A phenylalanine on a β-strand, flanked in sequence by a serine and an alanine, marked the binding site on the target, a SPOR domain-containing protein from Xanthomonadaceae. The binder was a nanobody.

Target sequence: MGILLQVASFASRENANRALSQLASAGIVGASVSDIVSGGRTLWRLRVAAEDHGRATELASRIAGLGFGRPQIVKD

Starting nanobody: QVQLVESGGGLVQAGGSLRLSCAVSGRTSSVFALGWFRQAPGKEREFVAGIQWLFGDAYVADSAKGRFTISRDNAKNSVYLQMDSLKPEDTALYYCAARRSGVIDYFLSPSTVTYWGQGTQVTVSS

Predicted complex (target, then binder):
Amino acid sequence: MGILLQVASFASRENANRALSQLASAGIVGASVSDIVSGGRTLWRLRVAAEDHGRATELASRIAGLGFGRPQIVKD
Amino acid sequence: QVQLVESGGGLVQAGGSLRLSCAVSGRTSSVFALGWFRQAPGKEREFVAGIQWLFGDAYVADSAKGRFTISRDNAKNSVYLQMDSLKPEDTALYYCAARRSGVIDYFLSPSTVTYWGQGTQVTVSS
């Protein structure tokens, strides 16, 4: 059970994977990339799982500090 | 807080080219994505192309794919739309648009836009 943060969306799968690698290099674990198709468009969503709201807040601050902007909590 | 100034619009014959520019000023550190929308008379504003700071990740709408190219110059805080093989249906008011980070769906609709420019007119004659 946990909280899902969406870090960014990308038009390019390669760029989403590059961002994933940068999170991993910064010691951020639990990140994943998945696609979504809406209106004939494919976007690649970079998301990070957090165990609870406290961890989610900490992760969001760390991720924003890396230059990705502040992640948003998402519900799927 | 953030100002967007478009330039480069004008009258061009079908098949011709134009290059639009969008200069960004103000609190530019809060802007993570820039793009172009357009609005023809009597129609809704529609997405044309967008680019984000992250790796220059870019998307061009299907109606413009293969004809329009979006690019950026971080040193000048500017974004460009190169429009080639222009058609009369490309005639519209072209708006530069900017988004703050944290929006989860990249370039979906005008409602995701944080800042708008005033627009530059593109007119394509046959």

All structures and binding effects described here were computed, not measured. Residues are numbered sequentially along each chain, without an antibody scheme.

In the starting model, the nanobody's CDR2 lay against that phenylalanine, Phe10, and the target helix bearing Asn15, Arg18, Ala19 and Gln22. CDR1 met the target loop at Phe68 and Gly69, while CDR3 reached the strand residues Gln6 and Leu43. Each step was made from, and compared with, the best design up to that point, called the parent sequence.

The first step combined F32L/I104L. Phe32 in CDR1 had rested on target Phe68 and Gly69; Ile104 in CDR3 had touched target Val74 and hydrogen-bonded through its backbone to Gln6. Predicted binding was essentially unchanged, and the parent sequence was kept. Leu32 only grazed the loop, the Leu104 backbone bonded to target Ser9, and binder Val103 picked up Gln6. Losses and gains may have balanced.

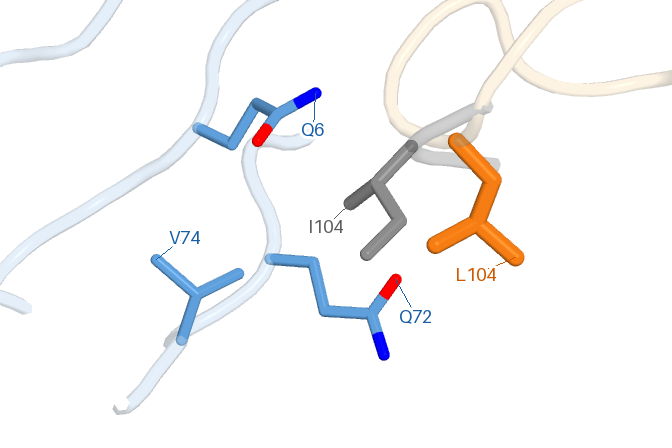
I104L near target Gln6, Gln72 and Val74, with the old side chain gray, the new one orange and target residues blue. Only one of the repeated predictions is pictured each time, with dashes for its possible hydrogen bonds; the description keeps to bonds found in a majority of the models.

Q52I/F55H altered CDR2. Gln52 had bonded to the backbone of target Ser9 and touched Phe10, while Phe55 had covered Phe10 and the helix. The pair was predicted to destabilize the complex severely. The variant could not be placed reliably, so the lost hydrogen-bonding amide and the smaller, more polar ring both remained possible causes.

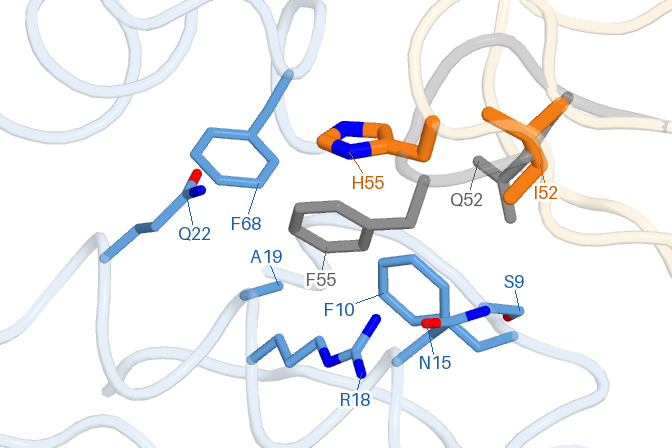
Q52I/F55H laid onto the parent pose, near target Ser9, Phe10, Asn15 and Arg18.

Next came D57T/Y59W. Asp57 had hydrogen-bonded to target Asn15 and the backbone of Ala11 and Ser12, and Tyr59 had leaned on target Ala11 and Arg41. A large predicted loss followed, with no dependable binding mode. Threonine probably could not reproduce the bonds of a carboxylate, although the bulk of tryptophan may also have mattered.

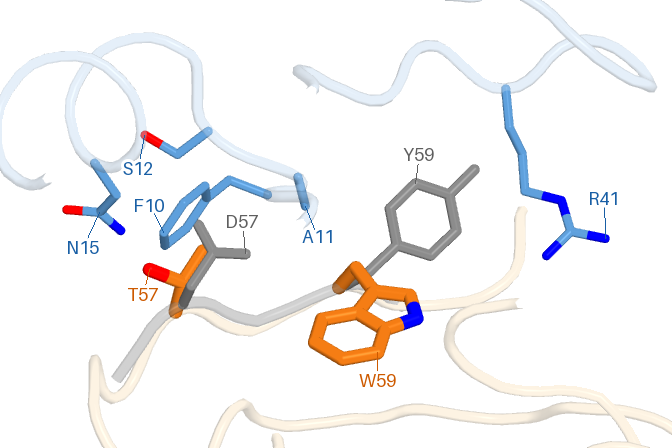
D57T/Y59W laid onto the parent pose, near target Ala11, Ser12, Asn15 and Arg41.

G102W/Y106L changed CDR3, where Gly102 had brushed target Arg70 and Gln72 and Tyr106 had lain on Leu43. Predicted affinity increased, and the variant became the parent sequence. The nanobody shifted: Trp102 settled on target Phe10 and bonded to the Ser9 backbone through both its main chain and its side chain, while Leu106 scarcely reached Gln72. Binder Phe55, Tyr59 and Val103 gained target Phe68, Leu43 and Ala8, respectively, as Gln52 and Leu54 left Phe10. An indole, offering both an aromatic face and a hydrogen-bond donor, plausibly suited this strand, but the step did not separate the two mutations.

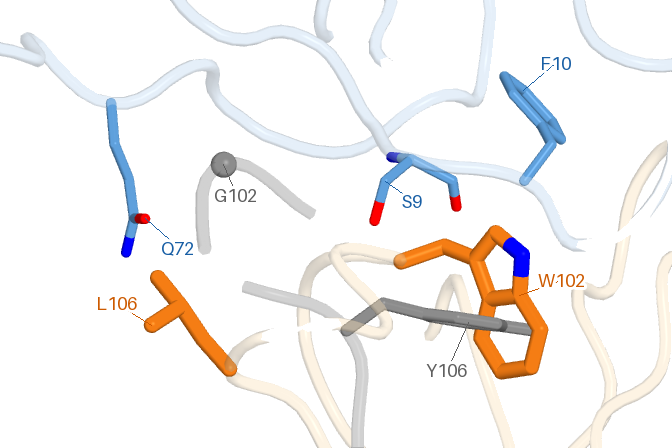
G102W/Y106L near target Ser9, Phe10 and Gln72, with the old binder laid onto the new pose.

L106F put a ring in place of the leucine that skimmed target Gln72. This mutation was expected to reduce affinity. Phe106 reached target Leu43, but the pose moved again, and binder Tyr59 lost Leu43 while Phe55 lost Phe68. Despite new contacts elsewhere, the ring may have competed with Tyr59 for the same surface.

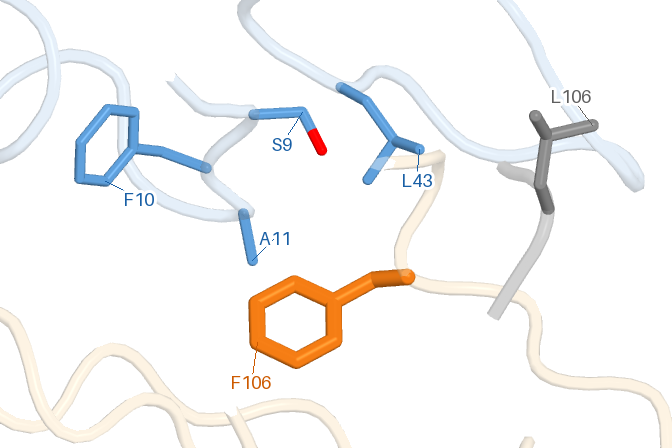
L106F near target Ser9, Phe10, Ala11 and Leu43, with the old binder laid onto the new pose.

D57F replaced the aspartate bonded to target Ala11, Ser12 and Asn15. Predicted binding was sharply reduced, and no credible complex emerged. A phenyl ring cannot take over those hydrogen bonds, and it probably crowded a polar niche suited to a short acceptor.

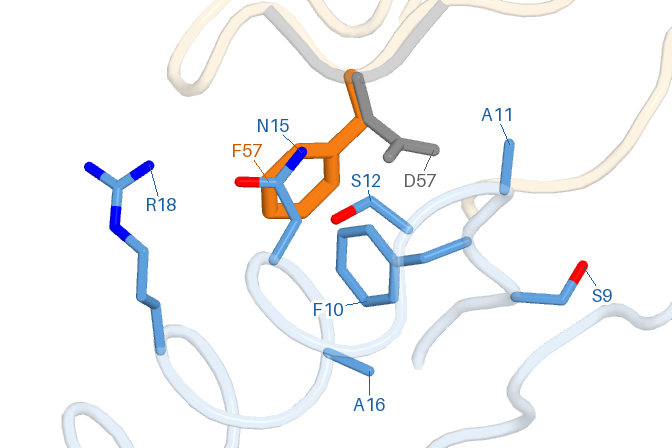
D57F laid onto the parent pose, near target Phe10, Ala11, Ser12 and Asn15.

F32R introduced a charge where the binder's ring had covered target Gly67, Phe68 and Gly69. Predicted affinity decreased. Arg32 found no lasting partner, and among other rearrangements the backbone of binder Val60 lost its bond to target Arg41. The uncharged loop presumably offered little to a long cationic side chain.

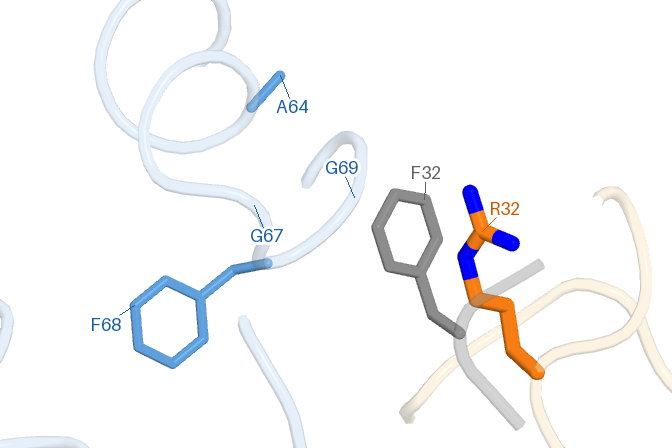
F32R beside target Gly67, Phe68 and Gly69.

F55Q exchanged the ring spanning target Asn15, Arg18, Ala19, Gln22 and Phe68 for an amide. The result was a large predicted loss. The binding mode became uncertain, suggesting that this helix face, despite its polar residues, needed a broad nonpolar partner against the carbon portions of its side chains.

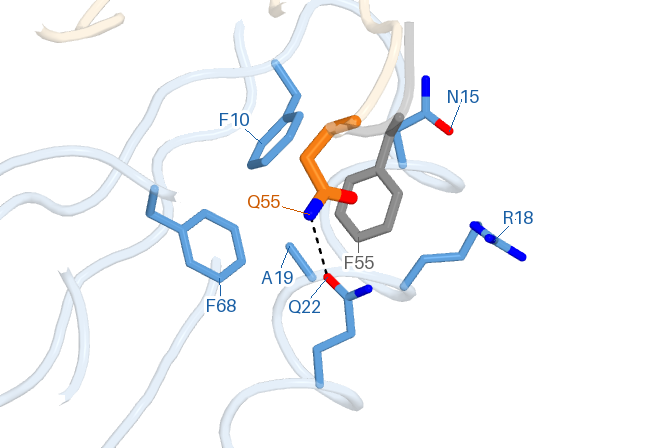
F55Q among target Asn15, Arg18, Ala19, Gln22 and Phe68.

F55T placed a short, β-branched residue at the same contact with the target helix and Phe68. It was predicted to destabilize the complex greatly, and the nanobody had no well-defined position. Threonine likely lacked the reach and area to cover the patch.

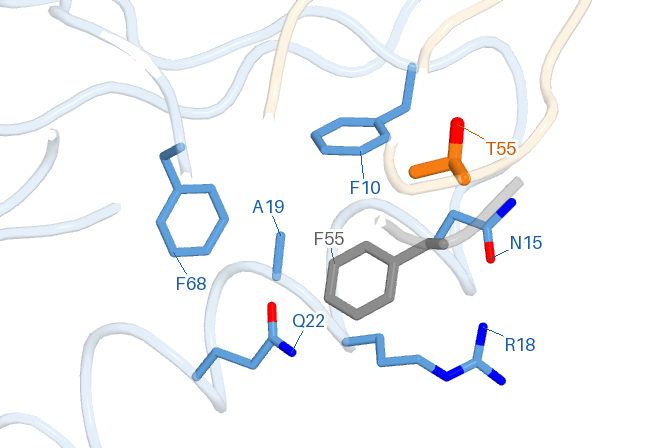
F55T among target Asn15, Arg18, Ala19, Gln22 and Phe68.

W102I removed the indole that lay on target Phe10 and bonded to Ser9. Predicted binding was reduced. Ile102 touched target Ala8 instead, keeping neither the Phe10 contact nor the bonds to Ser9. Hydrophobic character alone was apparently insufficient here.

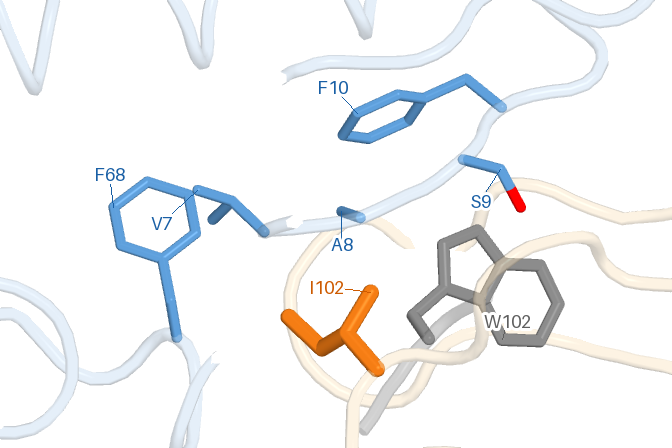
W102I beside target Ala8, Ser9 and Phe10.

The following step was I104L/T114A. In the parent pose, Ile104 had nestled against target Ser9, Phe10, Ala11 and Leu43, whereas Thr114 had made no persistent contact. The pair was expected to reduce affinity. Leu104 retained a backbone bond to Ser9 but lost the packing, and Ala114 stayed clear of the target. The contacts pointed to position 104, without excluding an indirect effect of T114A.

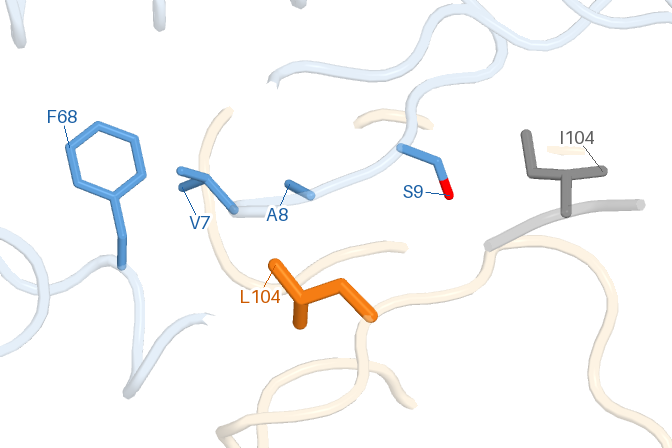
I104L near target Val7, Ala8, Ser9 and Phe68, with the old binder laid onto the new pose.

F55L/W102A took away two aromatic side chains, one from the target helix and Phe68, the other from Ser9 and Phe10. Predicted affinity fell, and the model gave no trustworthy arrangement. Reduced coverage of either surface could have been responsible.

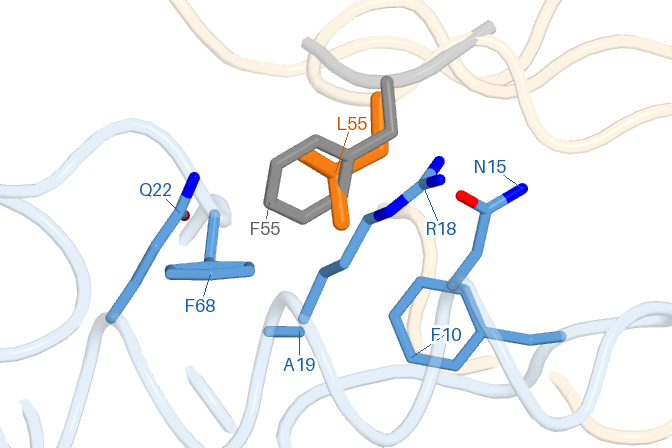
F55L among target Phe10, Asn15, Arg18, Ala19 and Phe68.

V103Q lengthened a CDR3 residue that had touched only target Ala8. Predicted binding was improved, and the mutation was carried forward. Gln103 kept Ala8, lay along target Gln6 and hydrogen-bonded to both its side chain and its backbone; binder Leu106 also closed onto Gln72. The amide seemed to satisfy polar groups on the strand that valine could not.

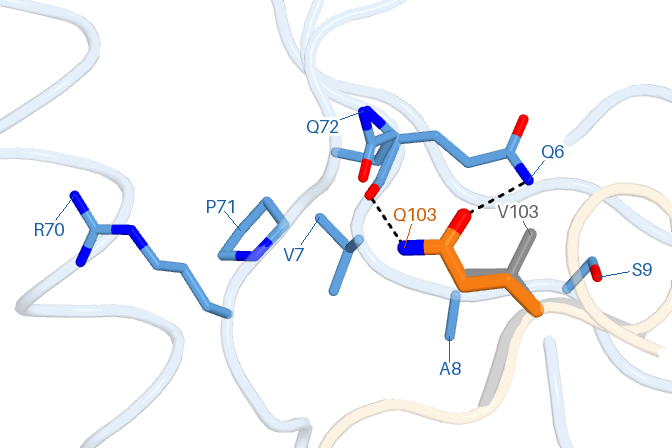
V103Q beside target Gln6, Ala8 and Gln72.

D57L/I104A replaced the carboxylate held by target Ala11, Ser12 and Asn15 and shortened the isoleucine lying on Phe10, Ala11 and Leu43. Predicted affinity decreased steeply, leaving no reliable pose to inspect. This agreed with the earlier losses on replacing Asp57, though the smaller side chain at 104 may have contributed.

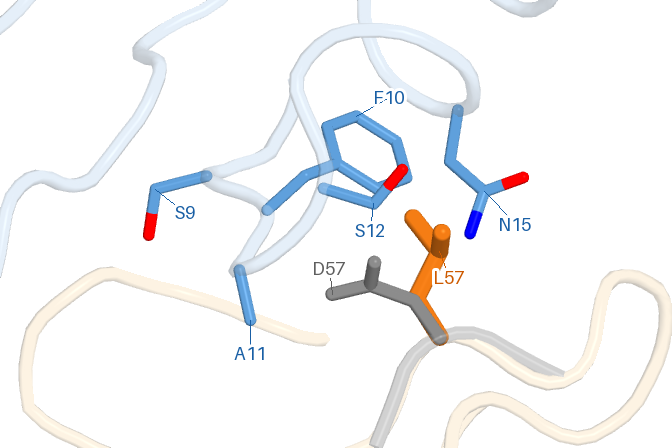
D57L laid onto the parent pose, near target Phe10, Ala11, Ser12 and Asn15.

F32A/Q103D trimmed the ring on the target's Gly67–Gly69 loop and turned the amide bonded to Gln6 into a shorter acid. Together they were predicted to stabilize the complex, and both entered the parent sequence. Ala32 hardly met the loop, while Asp103 kept a bond to Gln6. Binder Tyr59 gained a bond to target Arg41 and Trp102 reached Ala8, but binder Asp105 lost contacts with Gln6, Ser9 and Arg45. These mixed changes did not clearly explain the gain, and neither mutation could be credited alone.

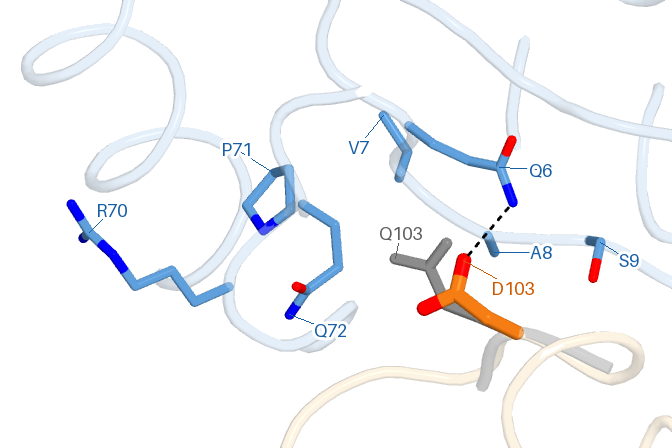
Q103D beside target Gln6, Ala8, Ser9 and Arg70.

F55V/W102F made two side chains smaller. Phe55 had covered target Asn15, Arg18, Ala19 and Phe68; Trp102 had touched target Ala8 and Phe10 and bonded to Ser9. The combination was expected to reduce affinity markedly. Val55 reached only Phe10 and Ala19. Phe102 lay on Ser9 and preserved the main-chain bond, but lost the indole's bond and the Phe10 contact. Both positions probably suffered.

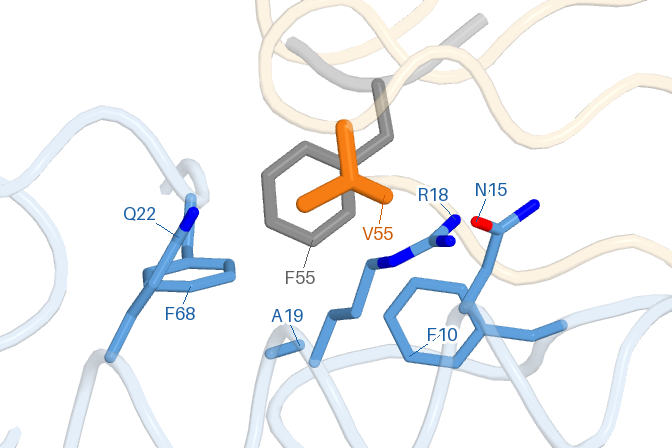
F55V among target Phe10, Asn15, Arg18, Ala19 and Phe68.

D105E added a methylene to a CDR3 aspartate whose only contact was a hydrogen bond to target Ser9. It brought a predicted gain and was retained. Glu105 formed a salt bridge with target Arg45, bonded to Gln6, and engaged Ser9 through packing and a backbone bond. The extra length evidently let the same charge reach a complementary partner.

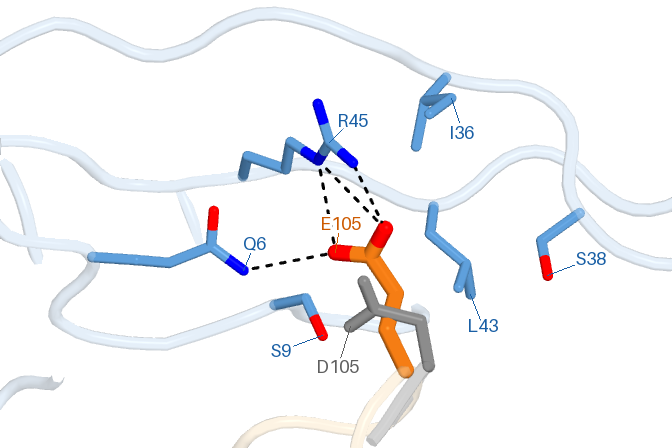
D105E beside target Gln6, Ser9 and Arg45.

I104L was then made alone, at the residue fitted against target Ser9, Phe10, Ala11 and Leu43. Predicted binding was reduced. Leu104 kept the backbone bonds and most contacts but no longer packed against Ser9; binder Phe55 lost Gln22, while Glu105 added packing on Arg45. Isoleucine's β-branched shape probably fitted this site better. The mutation had been tolerated alongside F32L in the first step, when the residue faced a different surface.

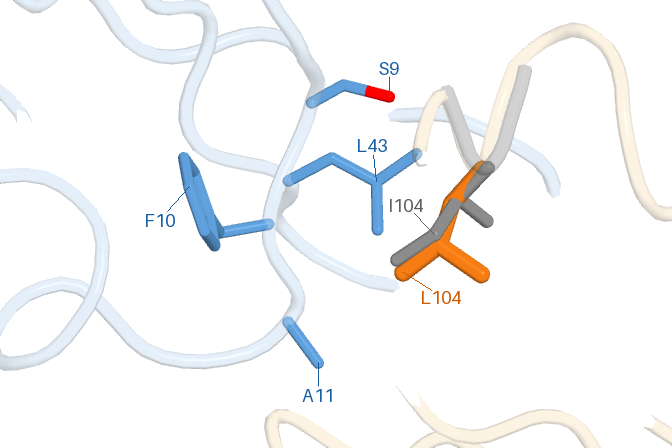
I104L beside target Ser9, Phe10, Ala11 and Leu43.

The best design overall carried F32A/G102W/V103D/D105E/Y106L. Its predicted binding was greatly improved over the start, and its interface was modelled with confidence.

Final nanobody: QVQLVESGGGLVQAGGSLRLSCAVSGRTSSVAALGWFRQAPGKEREFVAGIQWLFGDAYVADSAKGRFTISRDNAKNSVYLQMDSLKPEDTALYYCAARRSWDIELFLSPSTVTYWGQGTQVTVSS

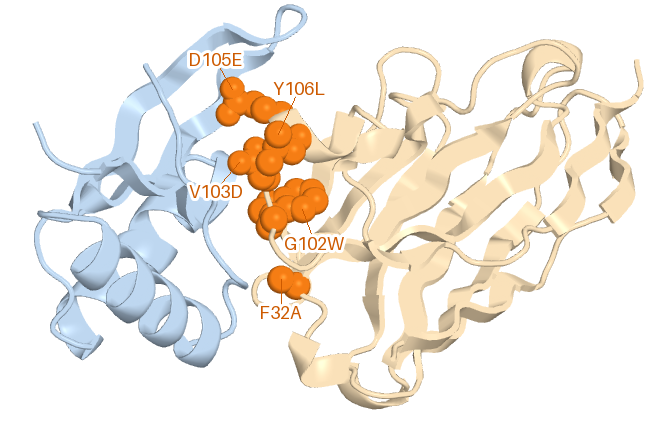
The whole final complex, with the target pale blue, the binder pale orange and side chains that differ from the start as orange spheres.

Against this target, the predictions favored two anchors in CDR2: a broad aromatic ring, Phe55, over the target helix and Phe68, and a short carboxylate, Asp57, bonded to Asn15 and the Ala11–Ser12 backbone. In CDR3 they favored Trp102 and β-branched Ile104, which paired their main chains with target Ser9 and packed against Phe10. Beside these, a hydrogen-bonding side chain at 103 served target Gln6, and an acid at 105 long enough to reach Arg45 added a salt bridge. Binder positions 32 and 106 needed little direct contact, with alanine and leucine sufficing. The predictions disfavored arginine at 32, phenylalanine at 106 and leucine at 104 in the final pose, as well as the smaller replacements tried for Trp102. The largest predicted losses came in variants that gave up the ring at 55 or the carboxylate at 57.